A nanobody on the surface of thioredoxin

The nanobody in this study covers a patch of thioredoxin, a small redox protein, built from loops and the exposed faces of helices. Much of the patch is greasy, with several methionines and a leucine. Among them sit polar spots, mainly threonines and a serine, and one acidic residue, an aspartate. A binder here has to satisfy both characters at once. Everything below is computed, structures and effects alike: a model's reading of the interface, not a laboratory assay, decides whether a mutation helps.

Target, thioredoxin: MRIEILGTGCPKCKKLEENAVKAVEELEHVEVVKVEDMDKILSYGVMMTPALAIDGKVVSSGKVADVEEIEKLIERAKKWGRGRN
Starting nanobody: QVQLVESGGGLVQAGGSLTLSCVASGRTDSIYAMGWFRQAPGKEREFVAAIKWSDGTTNYADSVKGRFTISRDDAKNTVYLQMNSLKPEETAVYYCAALRLYKVGGRYENYYYWGQGTQVTVSS

The two are predicted to dock like this:
Amino acid sequence: MRIEILGTGCPKCKKLEENAVKAVEELEHVEVVKVEDMDKILSYGVMMTPALAIDGKVVSSGKVADVEEIEKLIERAKKWGRGRN
Amino acid sequence: QVQLVESGGGLVQAGGSLTLSCVASGRTDSIYAMGWFRQAPGKEREFVAAIKWSDGTTNYADSVKGRFTISRDDAKNTVYLQMNSLKPEETAVYYCAALRLYKVGGRYENYYYWGQGTQVTVSS
């Protein structure tokens, strides 16, 4: 599972990253990466940062999702991922 | 410091077409991108389309690809949204948005500006 933090390094973007790291700290095979190139961020269809993508799908934008919300988003993504391959 | 004024909203029948316009004024020299969002009653505001100002690169929500076209007239600081084959579920207030970026202390600061919105109603 790949979690992408879409943002240009603003304070809100850093807070979202911190929350995501906490949400996944007890999970295995989950990586959290930053995407800071605004051209790439726009290619996701995101104009409002910070945003969160899970396995290439934008699941939150324009807000700083808290740890509990990110945990819920991860659980939803696991349901989709079960039938992917 | 950036003012956005939308126009072109109205009532249209399903399958019809409508063109929205948005004029930017004020501090427009550092606009990075302009775009359109929409908000239907009881729903969150959602992305529709964006255009990067420097090179005209466009991005669309999957739900509108092939039916909507974003374009610009950079001499007039104007962005357009051509909406074709409209569906009743696309009834919403459409908002123009502008993004400015400044680099401060090794990071970018994102400044967002919003228009007041224009109503689009698609009758079945």
């Amino acid at each position: 599972m790949r979690i992408e933090i879409l943002g240009t390094g603003c304070p809100k973007c850093k807070k979202l990253e911190e929350n995501a790291v906490k949400a996944v700290e007890e999970l295995e095979h989950v990586e959290v990466v930053k995407v800071e190139d605004m051209d790439k961020i726009l290619s996701y269809g995101v104009m409002m940062t910070p945003a969160l993508a899970i396995d290439g799908k934008v699941v939150s934008s324009g807000k700083v999702a808290d740890v509990e919300e990110i945990e819920k988003l991860i659980e939803r993504a696991k349901k989709w991922g079960r039938g992917r391959n | 410091q950036v003012q956005l004024v939308e126009s072109g909203g109205g009532l249209v029948q399903a399958g019809g077409s409508l063109t929205l316009s948005c004029v930017a004024s004020g501090r427009t020299d550092s606009i990075y991108a302009m775009g359109w969002f929409r908000q239907a009653p009881g729903k969150e505001r959602e992305f529709v389309a964006a255009i990067k100002w420097s090179d005209g690169t466009t991005n669309y929500a999957d739900s509108v690809k092939g039916r909507f076209t974003i374009s610009r007239d950079d001499a007039k600081n104007t962005v357009y949204l051509q909406m074709n084959s409209l569906k009743p579920e696309e009834t919403a207030v459409y908002y123009c948005a502008a993004l400015r970026l400044y680099k401060v202390g090794g990071r970018y600061e994102n400044y967002y500006y919003w228009g007041q919105g224009t109503q689009v109603t698609v009758s079945s």

Residues are numbered sequentially along each chain, so the nanobody's numbers do not follow an antibody scheme. The starting nanobody is the first reference. Each candidate is compared with the current reference and replaces it only if it is predicted to bind better.

Should tyrosine 32 to serine, in the nanobody's CDR1, be considered a gain-of-binding variant? No, it is predicted to lose binding, and the reference stands. Tyr32 lies against the target's Met38 and Leu42 and hydrogen-bonds to Asp39, including that residue's backbone. The model finds no dependable position for Ser32. A likely reason is size: serine is too small to replace the ring's broad contact.

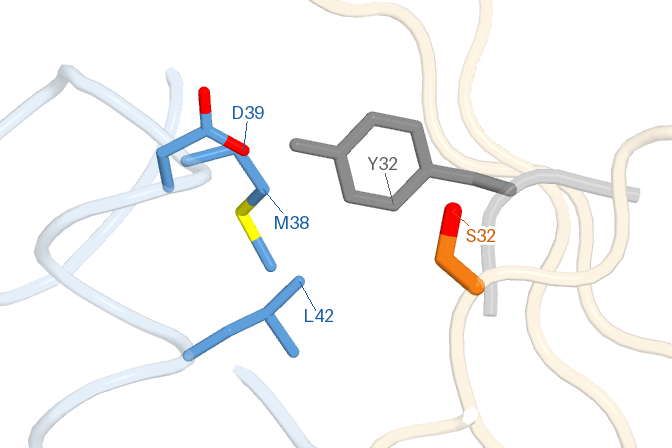
Tyrosine 32 to serine in close-up, with the old side chain gray, the new one orange and the target's Met38, Asp39 and Leu42 blue. Dashes in these pictures mark polar contacts in a single prediction; the discussion ignores those that don't recur across predictions.

What happens to binding in the tyrosine 108 to leucine variant, a change in CDR3? It likely stays put, so the reference is kept. Tyr108 rests on the target's Thr8 and hydrogen-bonds to it through its own backbone; Leu108 only grazes Thr8. The neighboring Arg107 also no longer sits near the target's Lys14, which carries the same charge. Relief from that repulsion may offset what is lost at Thr8.

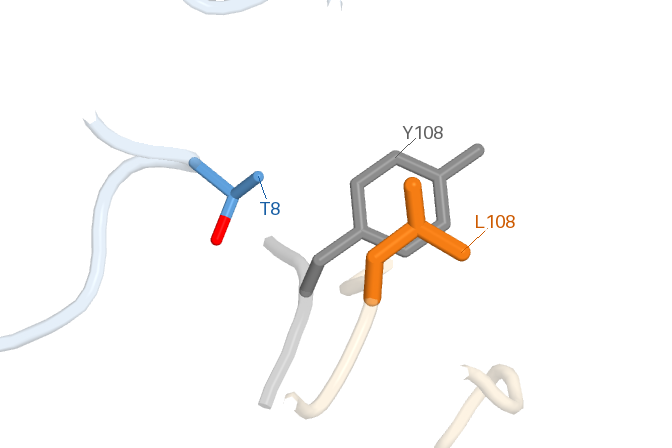
Tyrosine 108 to leucine in close-up, with the target's Thr8.

Describe how a triple variant binds the target compared with the reference: tyrosine 32 to lysine in CDR1, with alanine 98 to lysine and asparagine 110 to arginine in CDR3. It is predicted to bind more weakly, and the reference does not change. Tyr32 gives up its contacts with the target's Met38, Asp39 and Leu42, Ala98 a slight touch on Met47, and Asn110 a hydrogen bond to Thr49. None of the three new side chains is placed reliably. Three positive charges arrive together at a largely greasy patch, which may be costly, but the candidate cannot show which mutation does the harm.

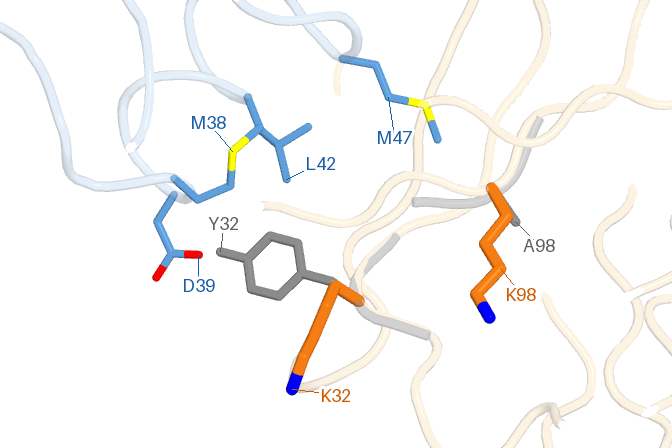
Tyrosine 32 to lysine and alanine 98 to lysine, laid onto the earlier design's pose, with the target's Met38, Asp39, Leu42 and Met47.

Is the asparagine 110 to tyrosine variant, in CDR3, worth pursuing for binding? No, it is predicted to bind worse, and the reference remains. Asn110 hydrogen-bonds to the target's Thr49, and the model offers no trustworthy position for Tyr110 in its place. Tyrosine is much bulkier than asparagine, so it may simply fit poorly beside this polar spot.

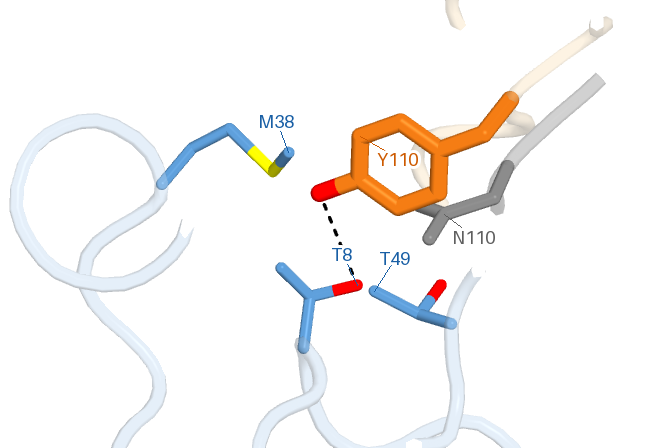
Asparagine 110 to tyrosine in close-up, with the target's Thr8, Met38 and Thr49.

After tyrosine 32 to isoleucine, how well does this binder bind? Probably less well than before, so the reference is retained. The contacts at stake are again those with the target's Met38, Leu42 and Asp39, and Ile32 has no settled placement. Isoleucine is greasy enough for the methionine and leucine, but its side chain cannot hydrogen-bond to Asp39, which may be what it lacks.

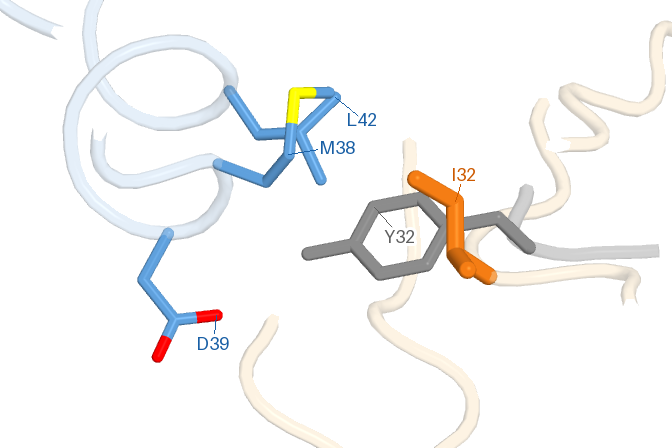
Tyrosine 32 to isoleucine in close-up, with the target's Met38, Asp39 and Leu42.

What is the net effect on binding when the reference is altered to give the tyrosine 108 to aspartate variant? No net effect is predicted, and the reference carries on unchanged. Asp108 just brushes the target's Thr8, where Tyr108 had rested on it and made a backbone hydrogen bond. As with leucine, Arg107 is no longer close to the target's Lys14. Since a greasy and an acidic side chain give the same result, the chemistry at position 108 seems to matter little.

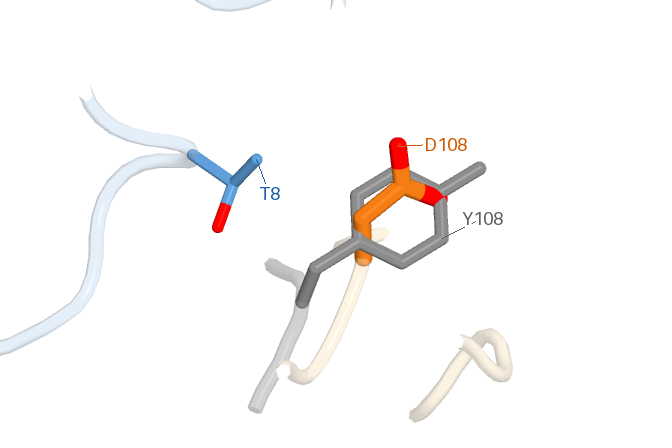
Tyrosine 108 to aspartate in close-up, with the target's Thr8.

Should the combination of tyrosine 32 to histidine, arginine 107 to serine and tyrosine 108 to serine be considered a gain-of-binding variant? No, it is predicted to lose binding, and the reference holds. Tyr32 has its contacts with the target's Met38, Asp39 and Leu42 to lose, Arg107 its contact with Gly9, and Tyr108 its contacts with Thr8. None of the replacements has a reliable position. The loss of Tyr32 is a plausible contributor, since other replacements there also weaken predicted binding, but the three mutations are not separated.

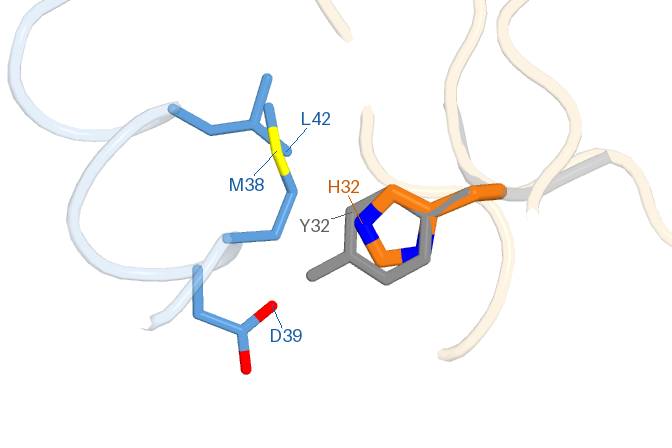
Tyrosine 32 to histidine, laid onto the earlier design's pose, with the target's Met38, Asp39 and Leu42.

What happens to binding in the tyrosine 112 to arginine variant, near the end of CDR3? It likely goes down, leaving the reference in place. Tyr112 lies against the target's Met47 and Met48, and its side chain hydrogen-bonds to the backbone of Met47 and to Thr49. Arg112 has no dependable placement. Exchanging an aromatic ring for a charged chain beside two methionines probably costs greasy contact.

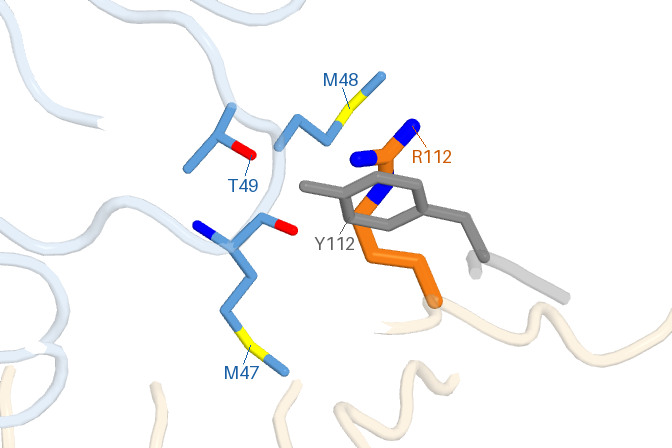
Tyrosine 112 to arginine in close-up, with the target's Met47, Met48 and Thr49.

Describe how a variant with asparagine 59 to histidine in CDR2, and tyrosine 108 to aspartate and asparagine 110 to glutamate in CDR3, binds the target compared with the reference. It is predicted to bind more tightly, and it becomes the new reference. His59 keeps the hydrogen bond to the backbone of the target's Leu42 and its contact with Ser43, and adds contact with Leu42 and Gly45. Glu110 hydrogen-bonds to both Thr8 and Thr49, where Asn110 reached only Thr49. Asp108 merely skims Thr8, and that mutation alone was predicted neutral. The gain therefore more likely involves positions 59 and 110, though nothing here separates them.

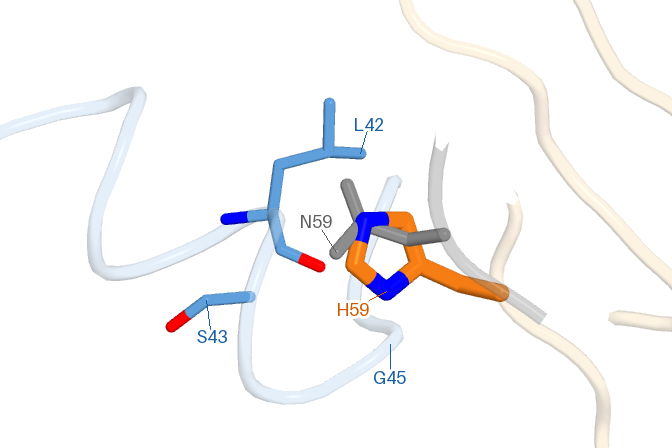
Asparagine 59 to histidine in close-up, with the target's Leu42, Ser43 and Gly45.

Is the leucine 99 to isoleucine variant, in CDR3, worth pursuing for binding? Not for binding, which is predicted to be unchanged, so the reference stays. Leu99 touches the target's Met38; Ile99 touches Met38 and Met47, and the binder's Tyr112 gains contact with Thr49. These additions bring no predicted benefit. The two side chains are alike in size and greasiness, which may be why they are interchangeable.

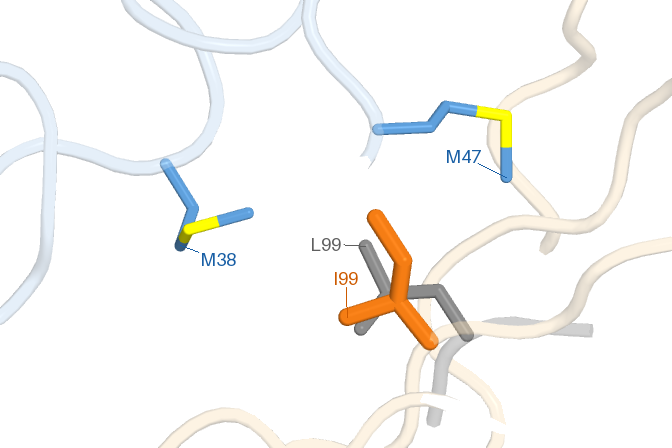
Leucine 99 to isoleucine in close-up, with the target's Met38 and Met47.

After alanine 98 to proline, in CDR3, how well does this binder bind? Probably less well than before, and the reference is not replaced. Ala98 makes only slight contact with the target's Met47, so little direct contact is at risk, yet the model cannot place Pro98 with confidence. Proline restricts the backbone, and that may disturb the loop.

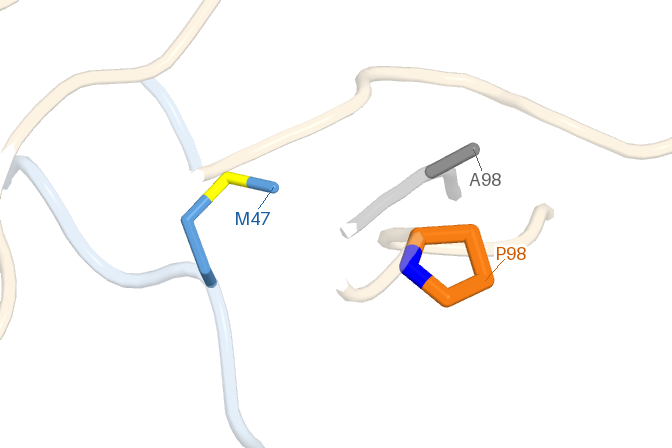
Alanine 98 to proline in close-up, with the target's Met47.

What is the net effect on binding when the reference is altered to give the alanine 50 to phenylalanine variant, in CDR2? A net gain in binding is predicted, and this variant becomes the reference. Ala50 only skims the target's Leu42 and Met47, whereas Phe50 lies firmly against Leu42, Gly45, Val46 and Met47. Glu110 also gains contact with Met38. In exchange, Tyr32 loses its hydrogen bond to the backbone of Asp39, and His59 its contact with Leu42. A large aromatic side chain probably suits this greasy area well enough to outweigh those losses.

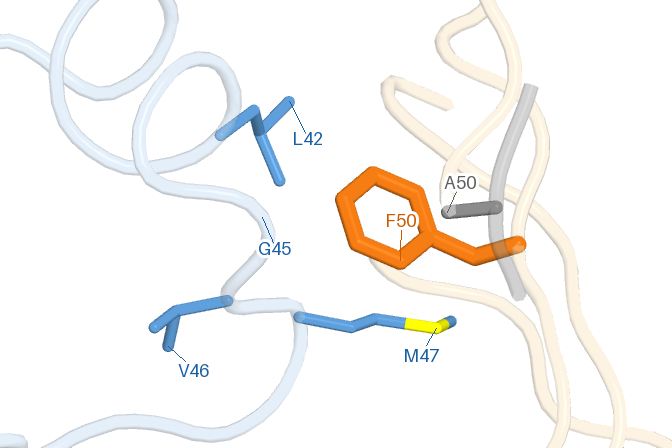
Alanine 50 to phenylalanine in close-up, with the target's Leu42, Gly45, Val46 and Met47.

Should glycine 35 to valine, in CDR1, be considered a gain-of-binding variant? No, a large loss of binding is predicted, and the reference is untouched. Gly35 has only a faint contact with the target's Met47, and Val35 is given no reliable position. Glycine has no side chain beyond a hydrogen, so there may be no room for anything larger.

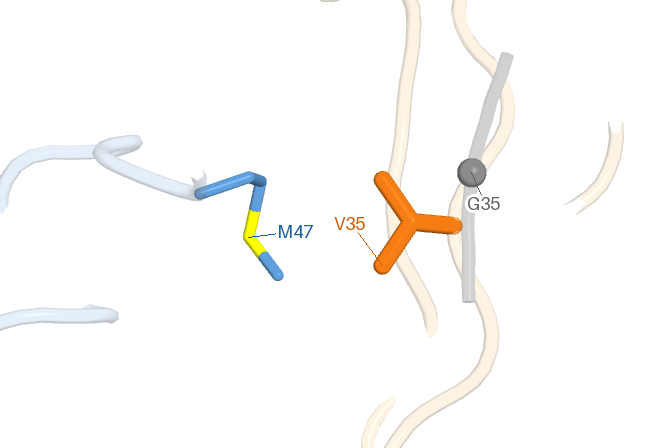
Glycine 35 to valine in close-up, with the target's Met47.

What happens to binding in the alanine 98 to tyrosine variant? It likely goes up, and the variant is carried forward as the reference. Tyr98 itself touches the target's Met47 as lightly as Ala98 did. The visible change is next door, where the binder's Ala97 now rests against Met47. That is a small difference, and the contacts do not fully explain the gain.

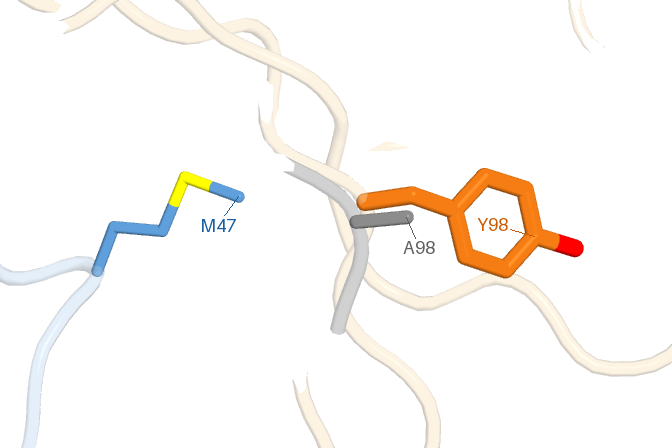
Alanine 98 to tyrosine in close-up, with the target's Met47.

Describe how the glycine 35 to valine variant binds the target when it is made in this newer reference. It is predicted to bind much more weakly, so the reference persists. Again Gly35 only brushes the target's Met47, and Val35 has no trustworthy placement. Tyr98 does not rescue the mutation, which fits the idea that position 35 has little space to spare.

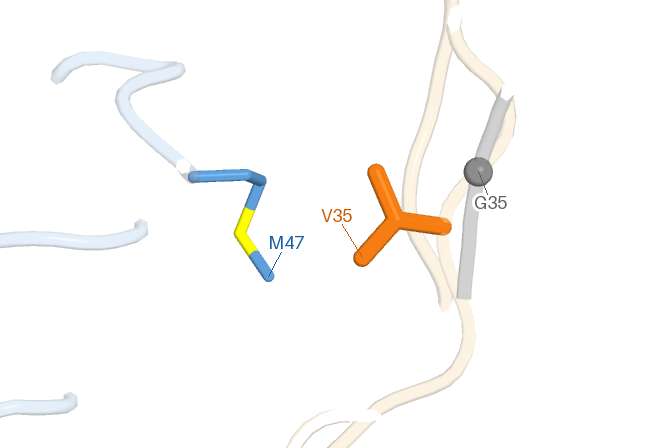
Glycine 35 to valine in close-up, made in the newer reference, with the target's Met47.

Is the tyrosine 102 to leucine variant, in CDR3, worth pursuing for binding? No, it is predicted to bind worse, and the reference is kept. Neither Tyr102 nor Leu102 has a lasting contact with the target. Elsewhere the changes are mixed. Tyr32 regains contact with the target's Leu42 and a hydrogen bond to Asp39, and His59 a hydrogen bond to the backbone of Leu42. Meanwhile Ala33 loses Leu42, Lys52 loses some contact with Asp39, and Ser54 loses its hydrogen bond to Asp39. This balance does not clearly explain the result.

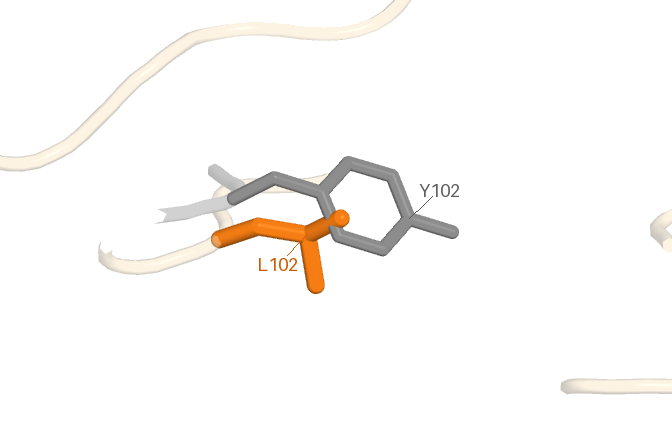
Tyrosine 102 to leucine in close-up, with no target residue close enough to be drawn.

After lysine 52 to phenylalanine, in CDR2, how well does this binder bind? Probably far less well than before, and the reference survives. Lys52 forms a salt bridge with the target's Asp39, hydrogen-bonds to that residue's backbone and to Ser43, and lies along Leu42. Phe52 has no settled position. Phenylalanine carries no charge to pair with the aspartate, which is the likeliest reason for the loss.

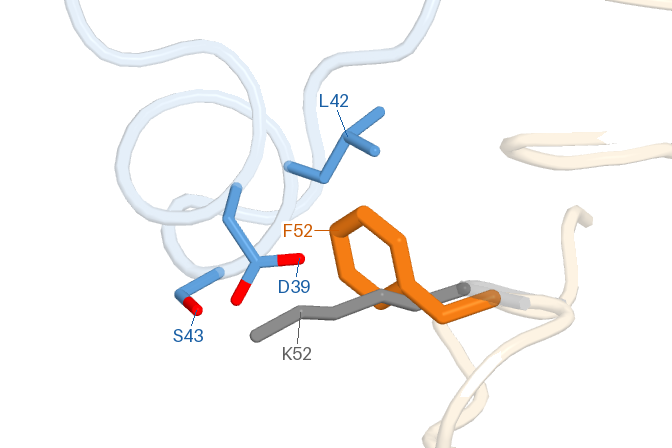
Lysine 52 to phenylalanine, laid onto the earlier design's pose, with the target's Asp39, Leu42 and Ser43.

What is the net effect on binding when the reference is altered by lysine 52 to histidine in CDR2, together with leucine 101 to tryptophan and arginine 107 to phenylalanine in CDR3? A large net loss in binding is predicted, and the reference does not move. Lys52 holds the target's Asp39, Leu42 and Ser43, Leu101 touches Met38, and Arg107 only grazes Gly9 and Pro11. None of the new side chains is placed dependably. Losing Lys52 probably contributes, since replacing it alone with phenylalanine was also very costly, but the shares of the other two are unknown.

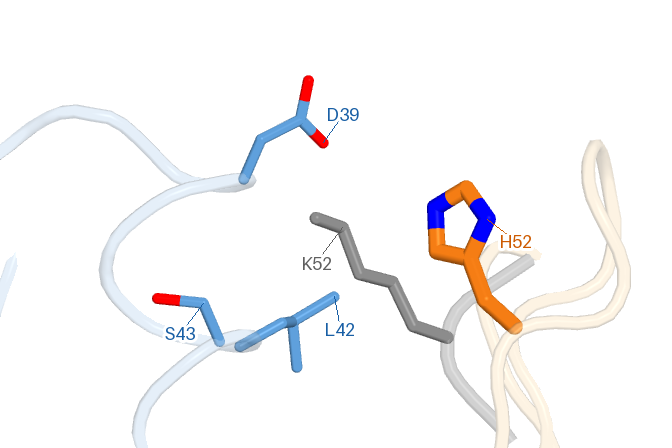
Lysine 52 to histidine in close-up, with the target's Asp39, Leu42 and Ser43.

Should tyrosine 112 to arginine, now made in the improved reference, be considered a gain-of-binding variant? No, a large loss of binding is predicted, and the reference is unchanged. Here Arg112 is placed, and it keeps the contacts Tyr112 had with the target's Met47, Met48 and Thr49. Tyr32 even regains its contacts with Asp39 and Leu42. Against that, Lys52 loses some contact with Asp39, Ser54 its hydrogen bond to Asp39, and Glu109 its contact with Cys10. These shifts hardly account for so large a drop; the missing aromatic ring may matter in ways the contacts do not show.

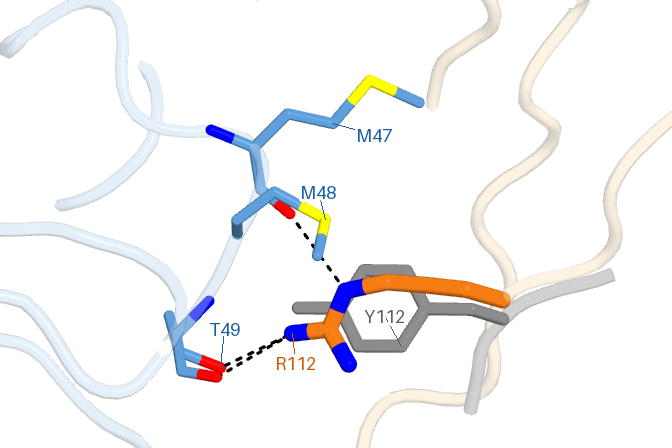
Tyrosine 112 to arginine in close-up, made in the improved reference, with the target's Met47, Met48 and Thr49.

The best design overall is therefore the one completed by alanine 98 to tyrosine. It differs from the starting nanobody by Phe50, His59, Tyr98, Asp108 and Glu110. Its predicted binding is far better than the start's, although the model is only moderately confident in the interface.

Final nanobody: QVQLVESGGGLVQAGGSLTLSCVASGRTDSIYAMGWFRQAPGKEREFVAFIKWSDGTTHYADSVKGRFTISRDDAKNTVYLQMNSLKPEETAVYYCAYLRLYKVGGRDEEYYYWGQGTQVTVSS

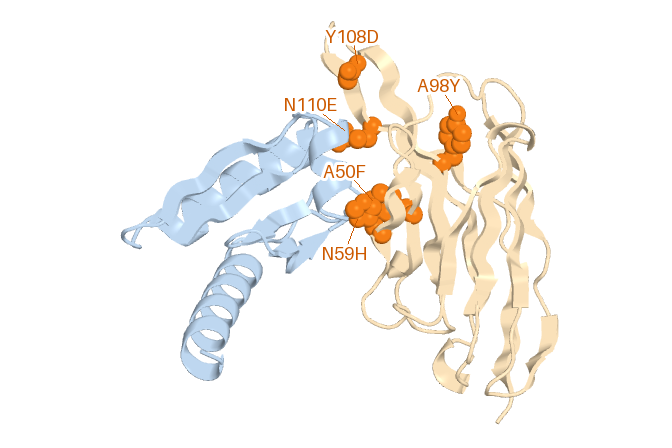
The whole final complex, with the target pale blue, the binder pale orange and the side chains that differ from the start shown as orange spheres.

What, then, does this face of thioredoxin want from a binder? The predictions favor a positive charge opposite the target's Asp39. Lys52 supplies it, and both candidates that remove it are predicted to do far worse, though only phenylalanine was tried alone. Beside it, the greasy area around Leu42, Val46 and Met47 favors a large aromatic side chain at position 50, where phenylalanine gives a gain by itself.

Tyrosine is favored at positions 32 and 112. At 32, serine and isoleucine each weaken predicted binding alone, while lysine and histidine do so only in company with other mutations. All four were tried before Phe50 arrived, after which Tyr32 makes fewer contacts, so its present importance is less certain. At 112, arginine is predicted to be harmful in both settings.

Near the target's Thr8 and Thr49, the predictions favor a compact side chain that can hydrogen-bond. Glutamate at 110 belongs to a winning combination, whereas tyrosine there loses alone and arginine loses as part of a triple. Histidine at 59 also looks favorable, but it shares its evidence with Glu110. Position 108 is tolerant, and at 99 leucine and isoleucine serve equally well against Met38.

Some positions matter beyond their direct contacts. The predictions favor keeping glycine at 35, where valine is very costly, and tyrosine at 102, where leucine is worse. At 98 they favor tyrosine and disfavor proline; lysine there appears only in a losing triple. The things to avoid are losing the charge that faces Asp39, replacing Tyr112 with a charged chain, and adding bulk at position 35.